Client: How does a binder grip a patch where greasy side chains sit among polar ones? Burying the first kind is favorable, but burying the second costs them their hydrogen bonds to water. My target is a reductase from Actinomycetota, possibly one domain of it, and my binder is a 94-residue minibinder.

Target: MAGGADRVADRERAGRVDGPQGDAQMAKLEIIVGSVRPGRVGLPVAQWIEQEARTHGGFEEIELVDLAEVDLPMADEPEHPRLRRYVHQHTKDWSAKIDEADAFIFVMPEYNYGYNAALKNAIDYLHHEWSYKPVGLVSYGGVSAGTRAAQMIKQVVTTVKMFPVPEAVQIPFVANFLTAERTIAPNEVMTGAAKTMLDELVRMTGALRSLRTGQD

Starting binder: MTLEELAEEVAREYPDDTIAVEFAKLIKDLAEEAKENSGNPELKRDLESQIARVMLQFRAFTKDDPELLEVLGKIVKILGEEGLDYAVEKFRAS

Here is the predicted structure of the unmutated complex.
């Protein structure tokens, strides 16, 4: 039974296999909750997208990473993150958390024509840990639907060699979708967009993963 | 007719429908930005994808109101006339 029960990543399974089972065994998705303020809608939005991702089945492992719980101070490393010479334990922990992921979803509010400060800080802490990983953008707001936040973050993430997939979720008037139980009740546009984003994230994860592993 | 003129018309004709007014304004702003970036095809295409996503939500919020669906139809026509065919294509494919 050579290799039958082994969960080790395999080049033949990366990114080219149709169907959830092939890709799900190979990849971890981290859904980052960007907002940290009390009363944020970002947590319900992230929990909704987490459920969409589990239903989709394209990723073997899915983890919701809440920046409010990670609780990074403002960037406090003395060396540039490209050197990976971290002195603080919270940075080393954050580095290890991001290293684990093969793909990301960023869930972000639009604050003042951009995305929020906590997410920017979290991105700025690291460098190589982001590289060659696709990211799906889930943004929300009132009238703007988080379109400006999504536009702004793309130049940031591409600088650290992330790949923001074109398929995205943008939620206008997000309060209209929030139930009394503080869950998101999506409309069909949201559900369809999430599926399309997840489809492309799975495809791109496979394509980019070979670049990170140095496959022979 | 331009998207700016249409957005102004929506604000005049539906002054109490803040959602319709704001959707029309947002689509106008994104379209202007897309046209300003015609020299950067990747960014223009990304902005057009955002326009399409916003239009899909606008359609969902209309709840089949025929007057608002007519506004959406005018938006589609103007986008095509202004060279934003990818936005129209993405909207229609959804």
């Amino acid at each position: 039974m050579a290799g039958g029960a082994d969960r080790v990543a395999d080049r033949e399974r990366a990114g080219r296999v149709d169907g959830p089972q092939g890709d799900a065994q190979m990849a971890k998705l981290e859904i980052i909750v960007g907002s940290v303020r009390p009363g944020r809608v970002g947590l319900p939005v992230a929990q909704w997208i987490e459920q969409e991702a589990r239903t989709h089945g394209g990723f073997e492992e899915i983890e919701l990473v809440d920046l409010a719980e990670v609780d990074l101070p403002m960037a406090d490393e003395p060396e540039h993150p490209r050197l990976r010479r971290y002195v603080h334990q919270h940075t080393k922990d954050w580095s290890a958390k991001i290293d684990e992921a093969d793909a990301f979803i960023f869930v972000m509010p639009e604050y003042n024509y951009g995305y929020n400060a906590a997410l920017k800080n979290a991105i700025d802490y690291l460098h190589h840990e982001w590289s060659y990983k696709p990211v799906g953008l889930v943004s929300y707001g009132g009238v703007s639907a988080g379109t400006r936040a999504a536009q702004m973050i793309k130049q940031v993430v591409t600088t650290v060699k992330m790949f923001p997939v074109p398929e995205a979720v943008q939620i206008p008037f997000v309060a209209n979708f929030l139930t009394a139980e503080r869950t998101i009740a999506p409309n069909e546009v949201m559900t369809g967009a999430a599926k399309t984003m997840l489809d492309e994230l799975v495809r791109m994860t496979g394509a980019l993963r070979s670049l990170r592993t140095g496959q022979d | 007719m331009t998207l700016e003129e249409l957005a102004e018309e929506v604000a005049r004709e539906y002054p109490d429908d803040t959602i319709a007014v704001e959707f029309a304004k947002l689509i106008k702003d994104l379209a202007e930005e897309a046209k300003e970036n015609s020299g950067n095809p990747e960014l223009k295409r990304d902005l057009e994808s955002q326009i399409a996503r916003v239009m899909l939500q606008f359609r969902a919020f209309t709840k089949d109101d025929p007057e608002l669906l007519e506004v959406l139809g005018k938006i589609v026509k103007i986008l095509g006339e202004e060279g934003l065919d990818y936005a129209v294509e993405k909207f229609r494919a959804s």

Consultant: Every structure and outcome here is a computed prediction rather than a measurement. The target offers nonpolar V143, P172, F173, F177 and V189 alongside polar S144, Q170, N176 and N187. The binder faces them with helices 2 and 3. Each candidate is compared with its parent, the best design up to that point.

Client: Binder L26, in helix 2, rests against target S144. Is the effect of L26->Y on predicted affinity positive, negative, or null?

Consultant: Positive, and this becomes the parent. Y26 keeps target S144 and adds V143, while binder E22, F23 and F61 gain contacts. Binder D46 loses its salt bridge to target K154, and binder L56 leaves target V189. The broader ring probably covers the target loop better.

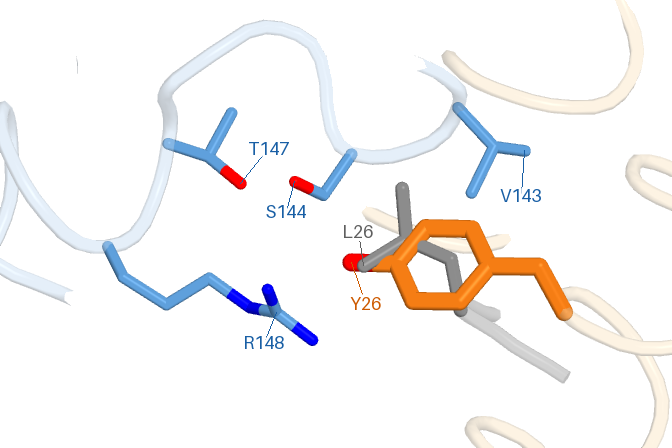
L26->Y beside target V143, S144, T147 and R148, with the old side chain gray, the new one orange and the target blue. Throughout, dashed lines are the polar contacts of just the one model drawn; some don't hold up in repeat predictions, and the text doesn't count them.

Client: Binder I19 touches target F173, and binder F61 meets target F173, N176 and F177. Is I19->V/F61->Y an upgrade?

Consultant: No, a predicted downgrade. V19 still reaches target F173, but Y61 makes no lasting contact. Its hydroxyl may be unwelcome among the target's rings, though the shorter valine could also contribute.

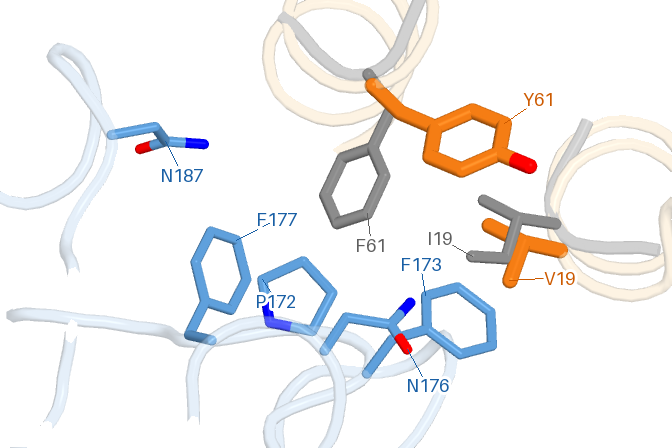
I19->V/F61->Y near target P172, F173, N176 and F177.

Client: If we introduce E22->R/F23->N/R53->K/F61->M, should we expect improvement? Binder E22 and F23 share target V143 and F173, with F23 also on P172. Binder R53 hydrogen-bonds to target Q170, and F61 sits as before.

Consultant: No, expect a steep decline. The binder cannot be placed reliably, so there are no new contacts to read. Removing two aromatic rings plausibly strips the nonpolar center, but no change can be singled out.

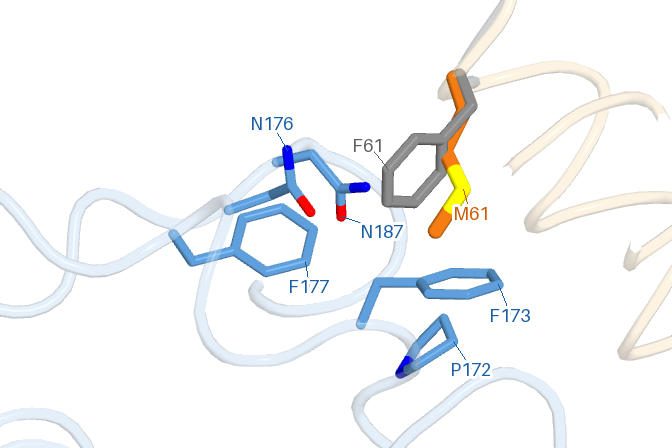
F61->M, overlaid on the earlier pose, near target F173, N176 and F177.

Client: Binder Q57 lies against target P172 and V189, hydrogen-bonding to N187 and the backbone of Q170. Binder E22 touches target V143 and F173. Is E22->W/Q57->M positive, negative, or null for affinity?

Consultant: Strongly negative, by prediction, with no dependable bound arrangement. Tryptophan may be too bulky, or the glutamine's hydrogen bonds may be missed.

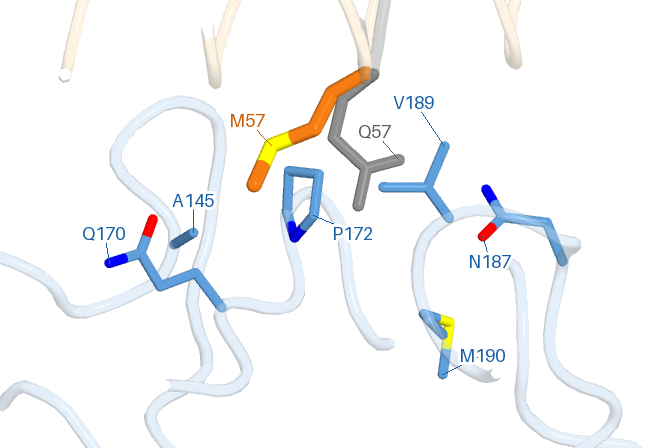
Q57->M, overlaid on the earlier pose, near target Q170, P172, N187 and V189.

Client: Is Y26->S/Q57->Y an upgrade? It replaces that same glutamine and the binder ring covering target V143 and S144.

Consultant: No, a large predicted downgrade. Y57 keeps the bond to the target Q170 backbone and meets P172, F177 and V189, but lacks the N187 bond. S26 only grazes target V143, so the uncovered loop is a likely part of the cost.

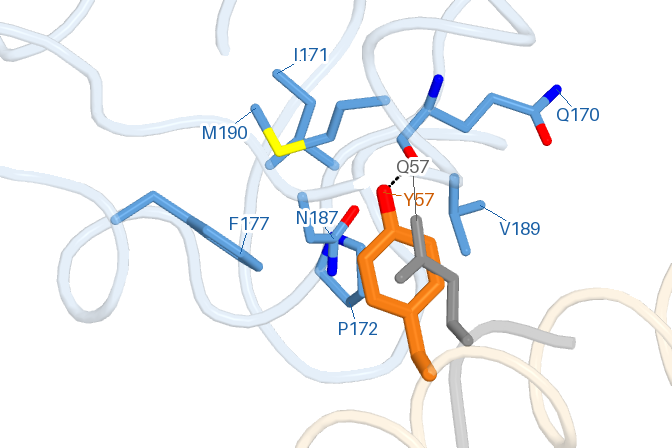
Q57->Y among target Q170, P172, F177, N187 and V189.

Client: Binder F23 nestles against target V143, P172 and F173, beside binder Y26 on target V143 and S144. Should we expect F23->W/Y26->L to improve things?

Consultant: No, expect a sharp decline. The binder's placement becomes uncertain. Tryptophan may overfill the phenylalanine's space, while leucine undoes the earlier gain.

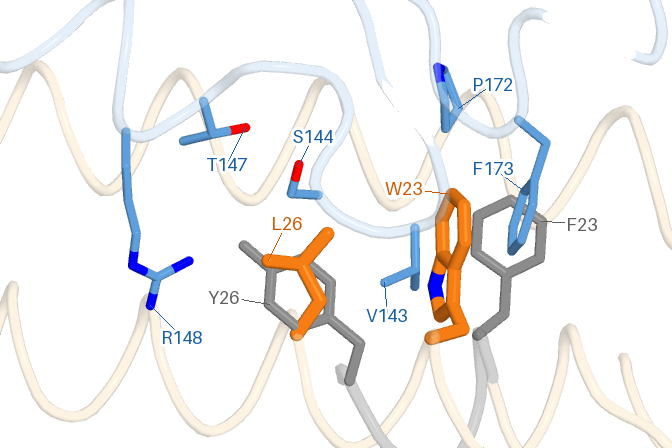
F23->W/Y26->L near target V143, S144, P172 and F173.

Client: Binder R53 bonds to target Q170, and binder Q57 to target N187 and the Q170 backbone. Is the effect of R53->Y/Q57->M on affinity positive, negative, or null?

Consultant: Positive in the prediction, making this the parent. Y53 bonds to the target Q170 backbone and lies against Q170 and V189, while M57 covers target P172 and V189. Tyrosine seems to take over the backbone bond, freeing position 57 to be nonpolar. That could explain why the same methionine fares badly alongside W22, although neither change is isolated.

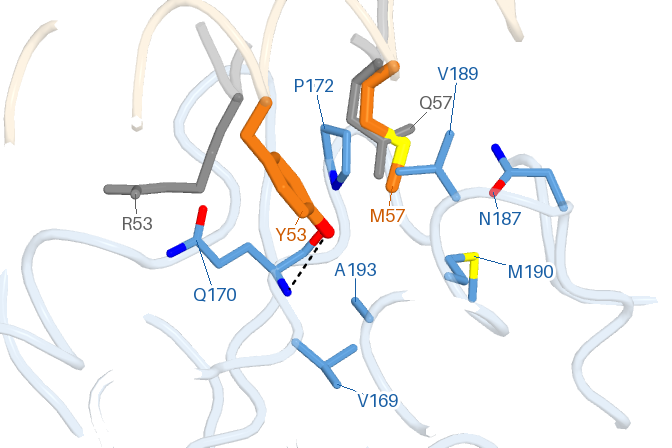
R53->Y/Q57->M among target Q170, P172, N187 and V189.

Client: Binder F23 still spans target V143, P172 and F173, and binder Y26 covers target V143 and S144. Is F23->M/Y26->W an upgrade?

Consultant: No, a major downgrade as modelled. W26 retains both loop contacts, but M23 holds only target F173. Binder E22 also loses target F173, and binder F61 loses target N176. A flexible chain may bridge this patch less well than a flat ring.

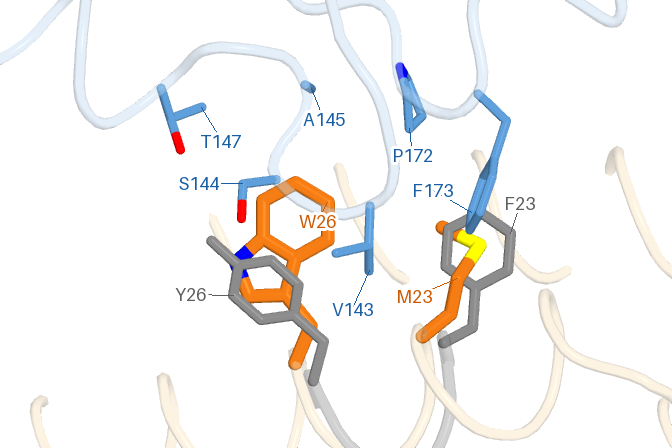
F23->M/Y26->W beside target V143, S144, P172 and F173.

Client: Should we expect improvement from Y26->R/Y53->H/A60->I/F61->W? Binder A60 just brushes target N187 and V189, while the three rings cover the target around V143, Q170 and F177, respectively.

Consultant: No, expect a large decline. No trustworthy complex emerges. Enlarging neighbors 60 and 61 might crowd the interface just as both tyrosines are lost.

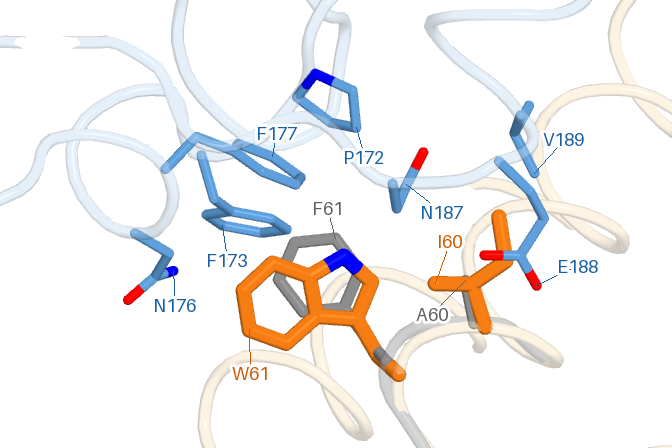
A60->I/F61->W, overlaid on the earlier pose, near target F173, F177, N187 and V189.

Client: In Y14->F/L56->A/T62->F/G80->A, only binder L56 starts with a steady contact, to target V189. Is the effect on affinity positive, negative, or null?

Consultant: Positive, as computed, and all four changes pass into the parent. A56 only skims target V189, and the others still make no steady contact. The contacts do not explain this gain. Alanine favors helices, so a steadier binder fold is one possibility.

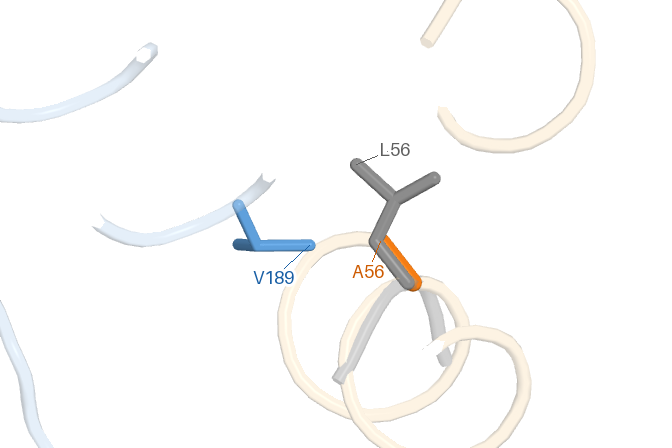
L56->A beside target V189.

Client: Is F23->Y alone an upgrade? It adds a hydroxyl to the binder ring that touches target V143, P172 and F173.

Consultant: No, a severe predicted downgrade. Y23 keeps only target F173. Binder M57 gains target F177, but binder F61 loses target N176. The hydroxyl probably fits poorly in this nonpolar space and displaces the ring.

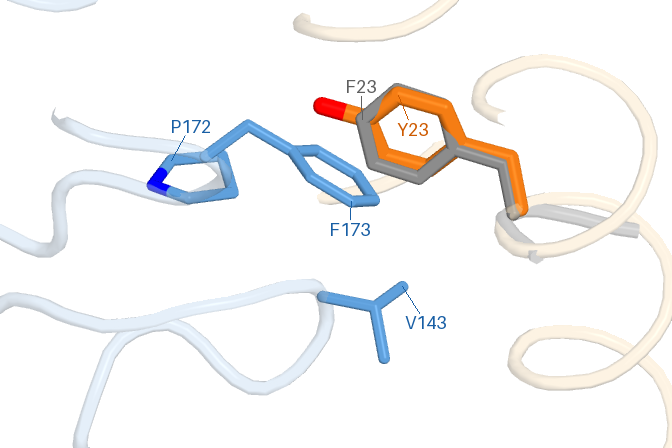
F23->Y against target V143, P172 and F173.

Client: If we introduce just Y26->L, removing the binder ring from target V143 and S144, should the design improve?

Consultant: No, expect a steep decline. L26 touches both residues, and binder Q50, Y53 and A56 even gain contacts with target T147, A193 and V189, respectively. However, binder F23 loses target V143, suggesting that tyrosine helps seat its neighbor.

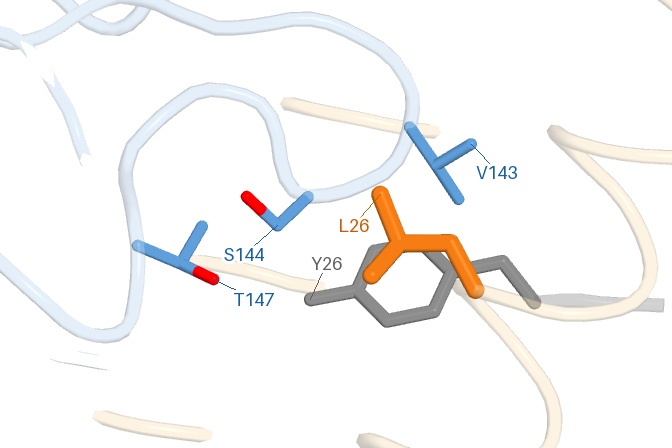
Y26->L beside target V143, S144 and T147.

Client: Is I19->K/Y26->F/M57->Q/A93->S positive, negative, or null for affinity? Binder I19 meets target F173, Y26 the same target loop, and M57 target P172 and V189. Binder A93 has no stable contact.

Consultant: Negative, the prediction says. Those contacts persist, and Q57 adds a bond to target N187, so the contacts offer no clear cause. Placing charge beside target F173 or removing the tyrosine hydroxyl might matter.

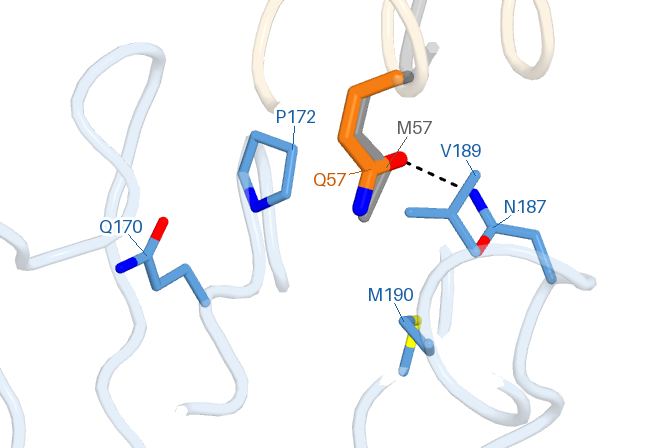
M57->Q near target Q170, P172, N187 and V189.

Client: Is Y26->F/Y53->R/M57->Q/K77->E an upgrade? Binder Y26 and M57 sit as before, Y53 holds target Q170 and V189, and binder K77 makes no steady contact.

Consultant: No, a large predicted downgrade. F26 keeps the loop and Q57 again bonds to target N187. R53 bonds to target Q170, but misses its backbone and V189. The steeper fall than in the previous candidate hints that Y53 matters, though other changes differ too.

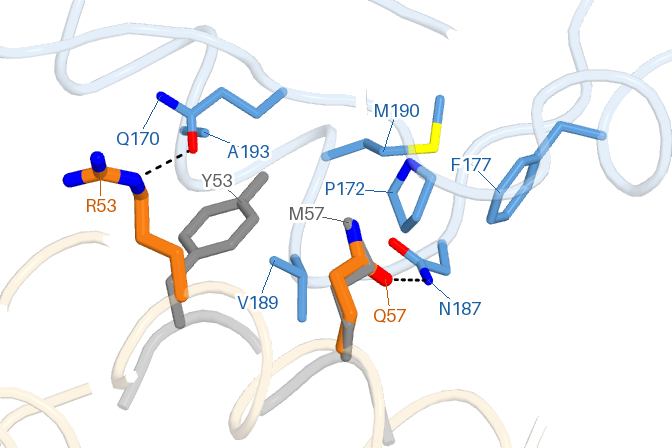
Y53->R/M57->Q among target Q170, P172, N187 and V189.

Client: Binder Q50 and A56 lightly touch target T147 and V189, respectively, while binder Y53 and M57 cover target Q170, P172 and V189. Should Q50->V/Y53->N/A56->V/M57->L bring improvement?

Consultant: No, expect a sharp decline. The binder docks differently, with V50 on target A145, Q170 and P172, and N53 on target P172 and V189, bonding to N187. V56 meets target N187, and L57 target F177. Reshaping so much of helix 3 apparently trades the original fit for a poorer one.

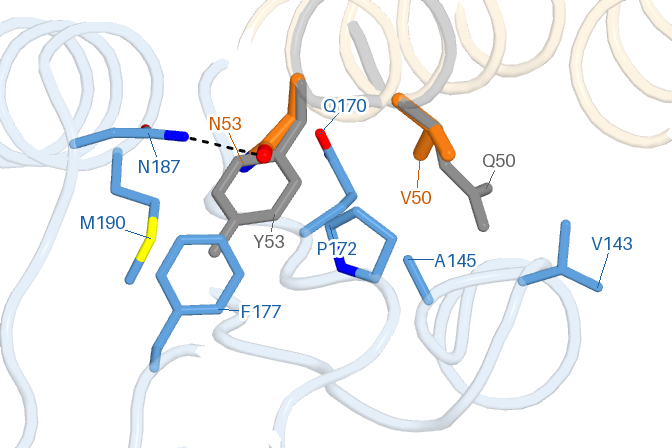
Q50->V/Y53->N, with the old binder overlaid on the new pose, near target A145, Q170, P172 and N187.

Client: Is I19->K/Y26->L/K44->R/A56->L positive, negative, or null for affinity? Binder I19 touches target F173, Y26 covers target V143 and S144, A56 grazes target V189, and K44 has no lasting contact.

Consultant: Negative, as modelled. K19 stays on target F173 and L56 reaches target V189, but L26 keeps only target V143. Poorer loop coverage may contribute, although the contacts leave unclear why the drop is milder than with Y26->L alone.

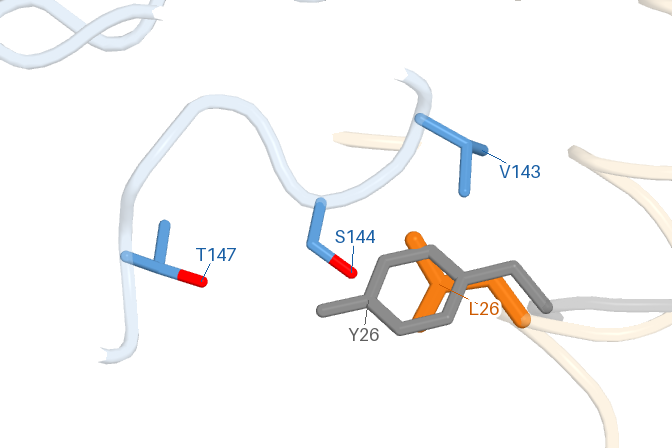
Y26->L near target V143, S144 and T147.

Client: With binder Y26 on target V143 and S144, and binder A60 against target N187, is Y26->S/A60->L an upgrade?

Consultant: No, a large predicted downgrade, and the binder finds no convincing position. Serine probably leaves the loop exposed, and leucine may crowd target N187.

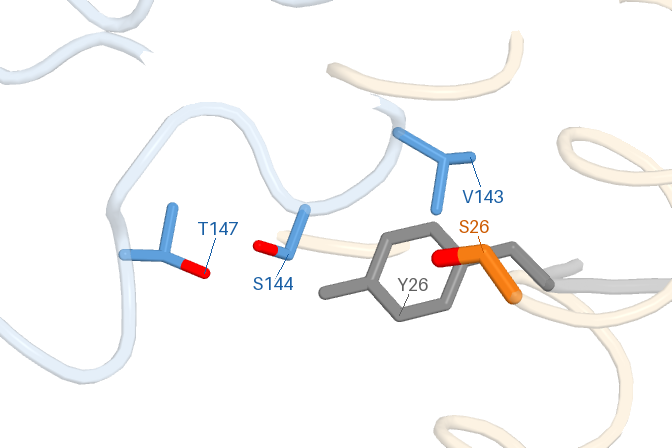
Y26->S beside target V143, S144 and T147.

Client: Which design comes out best overall?

Consultant: The one carrying Y14->F/L26->Y/R53->Y/L56->A/Q57->M/T62->F/G80->A. It is predicted to be far better than the start, with a confidently modelled interface.

Final binder: MTLEELAEEVAREFPDDTIAVEFAKYIKDLAEEAKENSGNPELKRDLESQIAYVMAMFRAFFKDDPELLEVLGKIVKILAEEGLDYAVEKFRAS

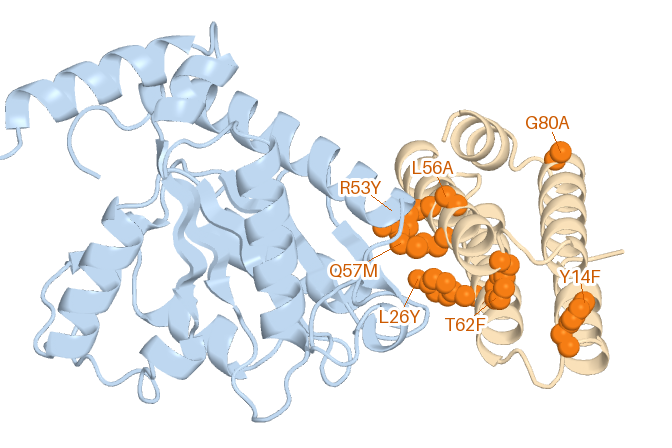
The whole final complex, with the target pale blue, the binder pale orange and side chains that differ from the start as orange spheres.

Client: So what does this target want from a binder?

Consultant: The predictions favor closely fitted rings with selective hydrogen bonding. The clearest evidence is on binder helix 2: phenylalanine at 23 against target V143, P172 and F173, and tyrosine at 26 over target V143 and S144. Binder I19 and E22 complete the cover of target F173.

On helix 3, where the evidence comes from combined changes, they favor tyrosine at 53 bonding to the target Q170 backbone, paired with methionine at 57 on target P172 and V189. They also favor phenylalanine at 61 against target F173, N176 and F177, with small alanines at 56 and 60.

They argue against a hydroxyl at 23 or leucine at 26 and, less directly, against other replacements at 23, 26 and 61 or added bulk at 60. Extra contacts alone are a poor guide, since several candidates gain some and still fall in predicted affinity.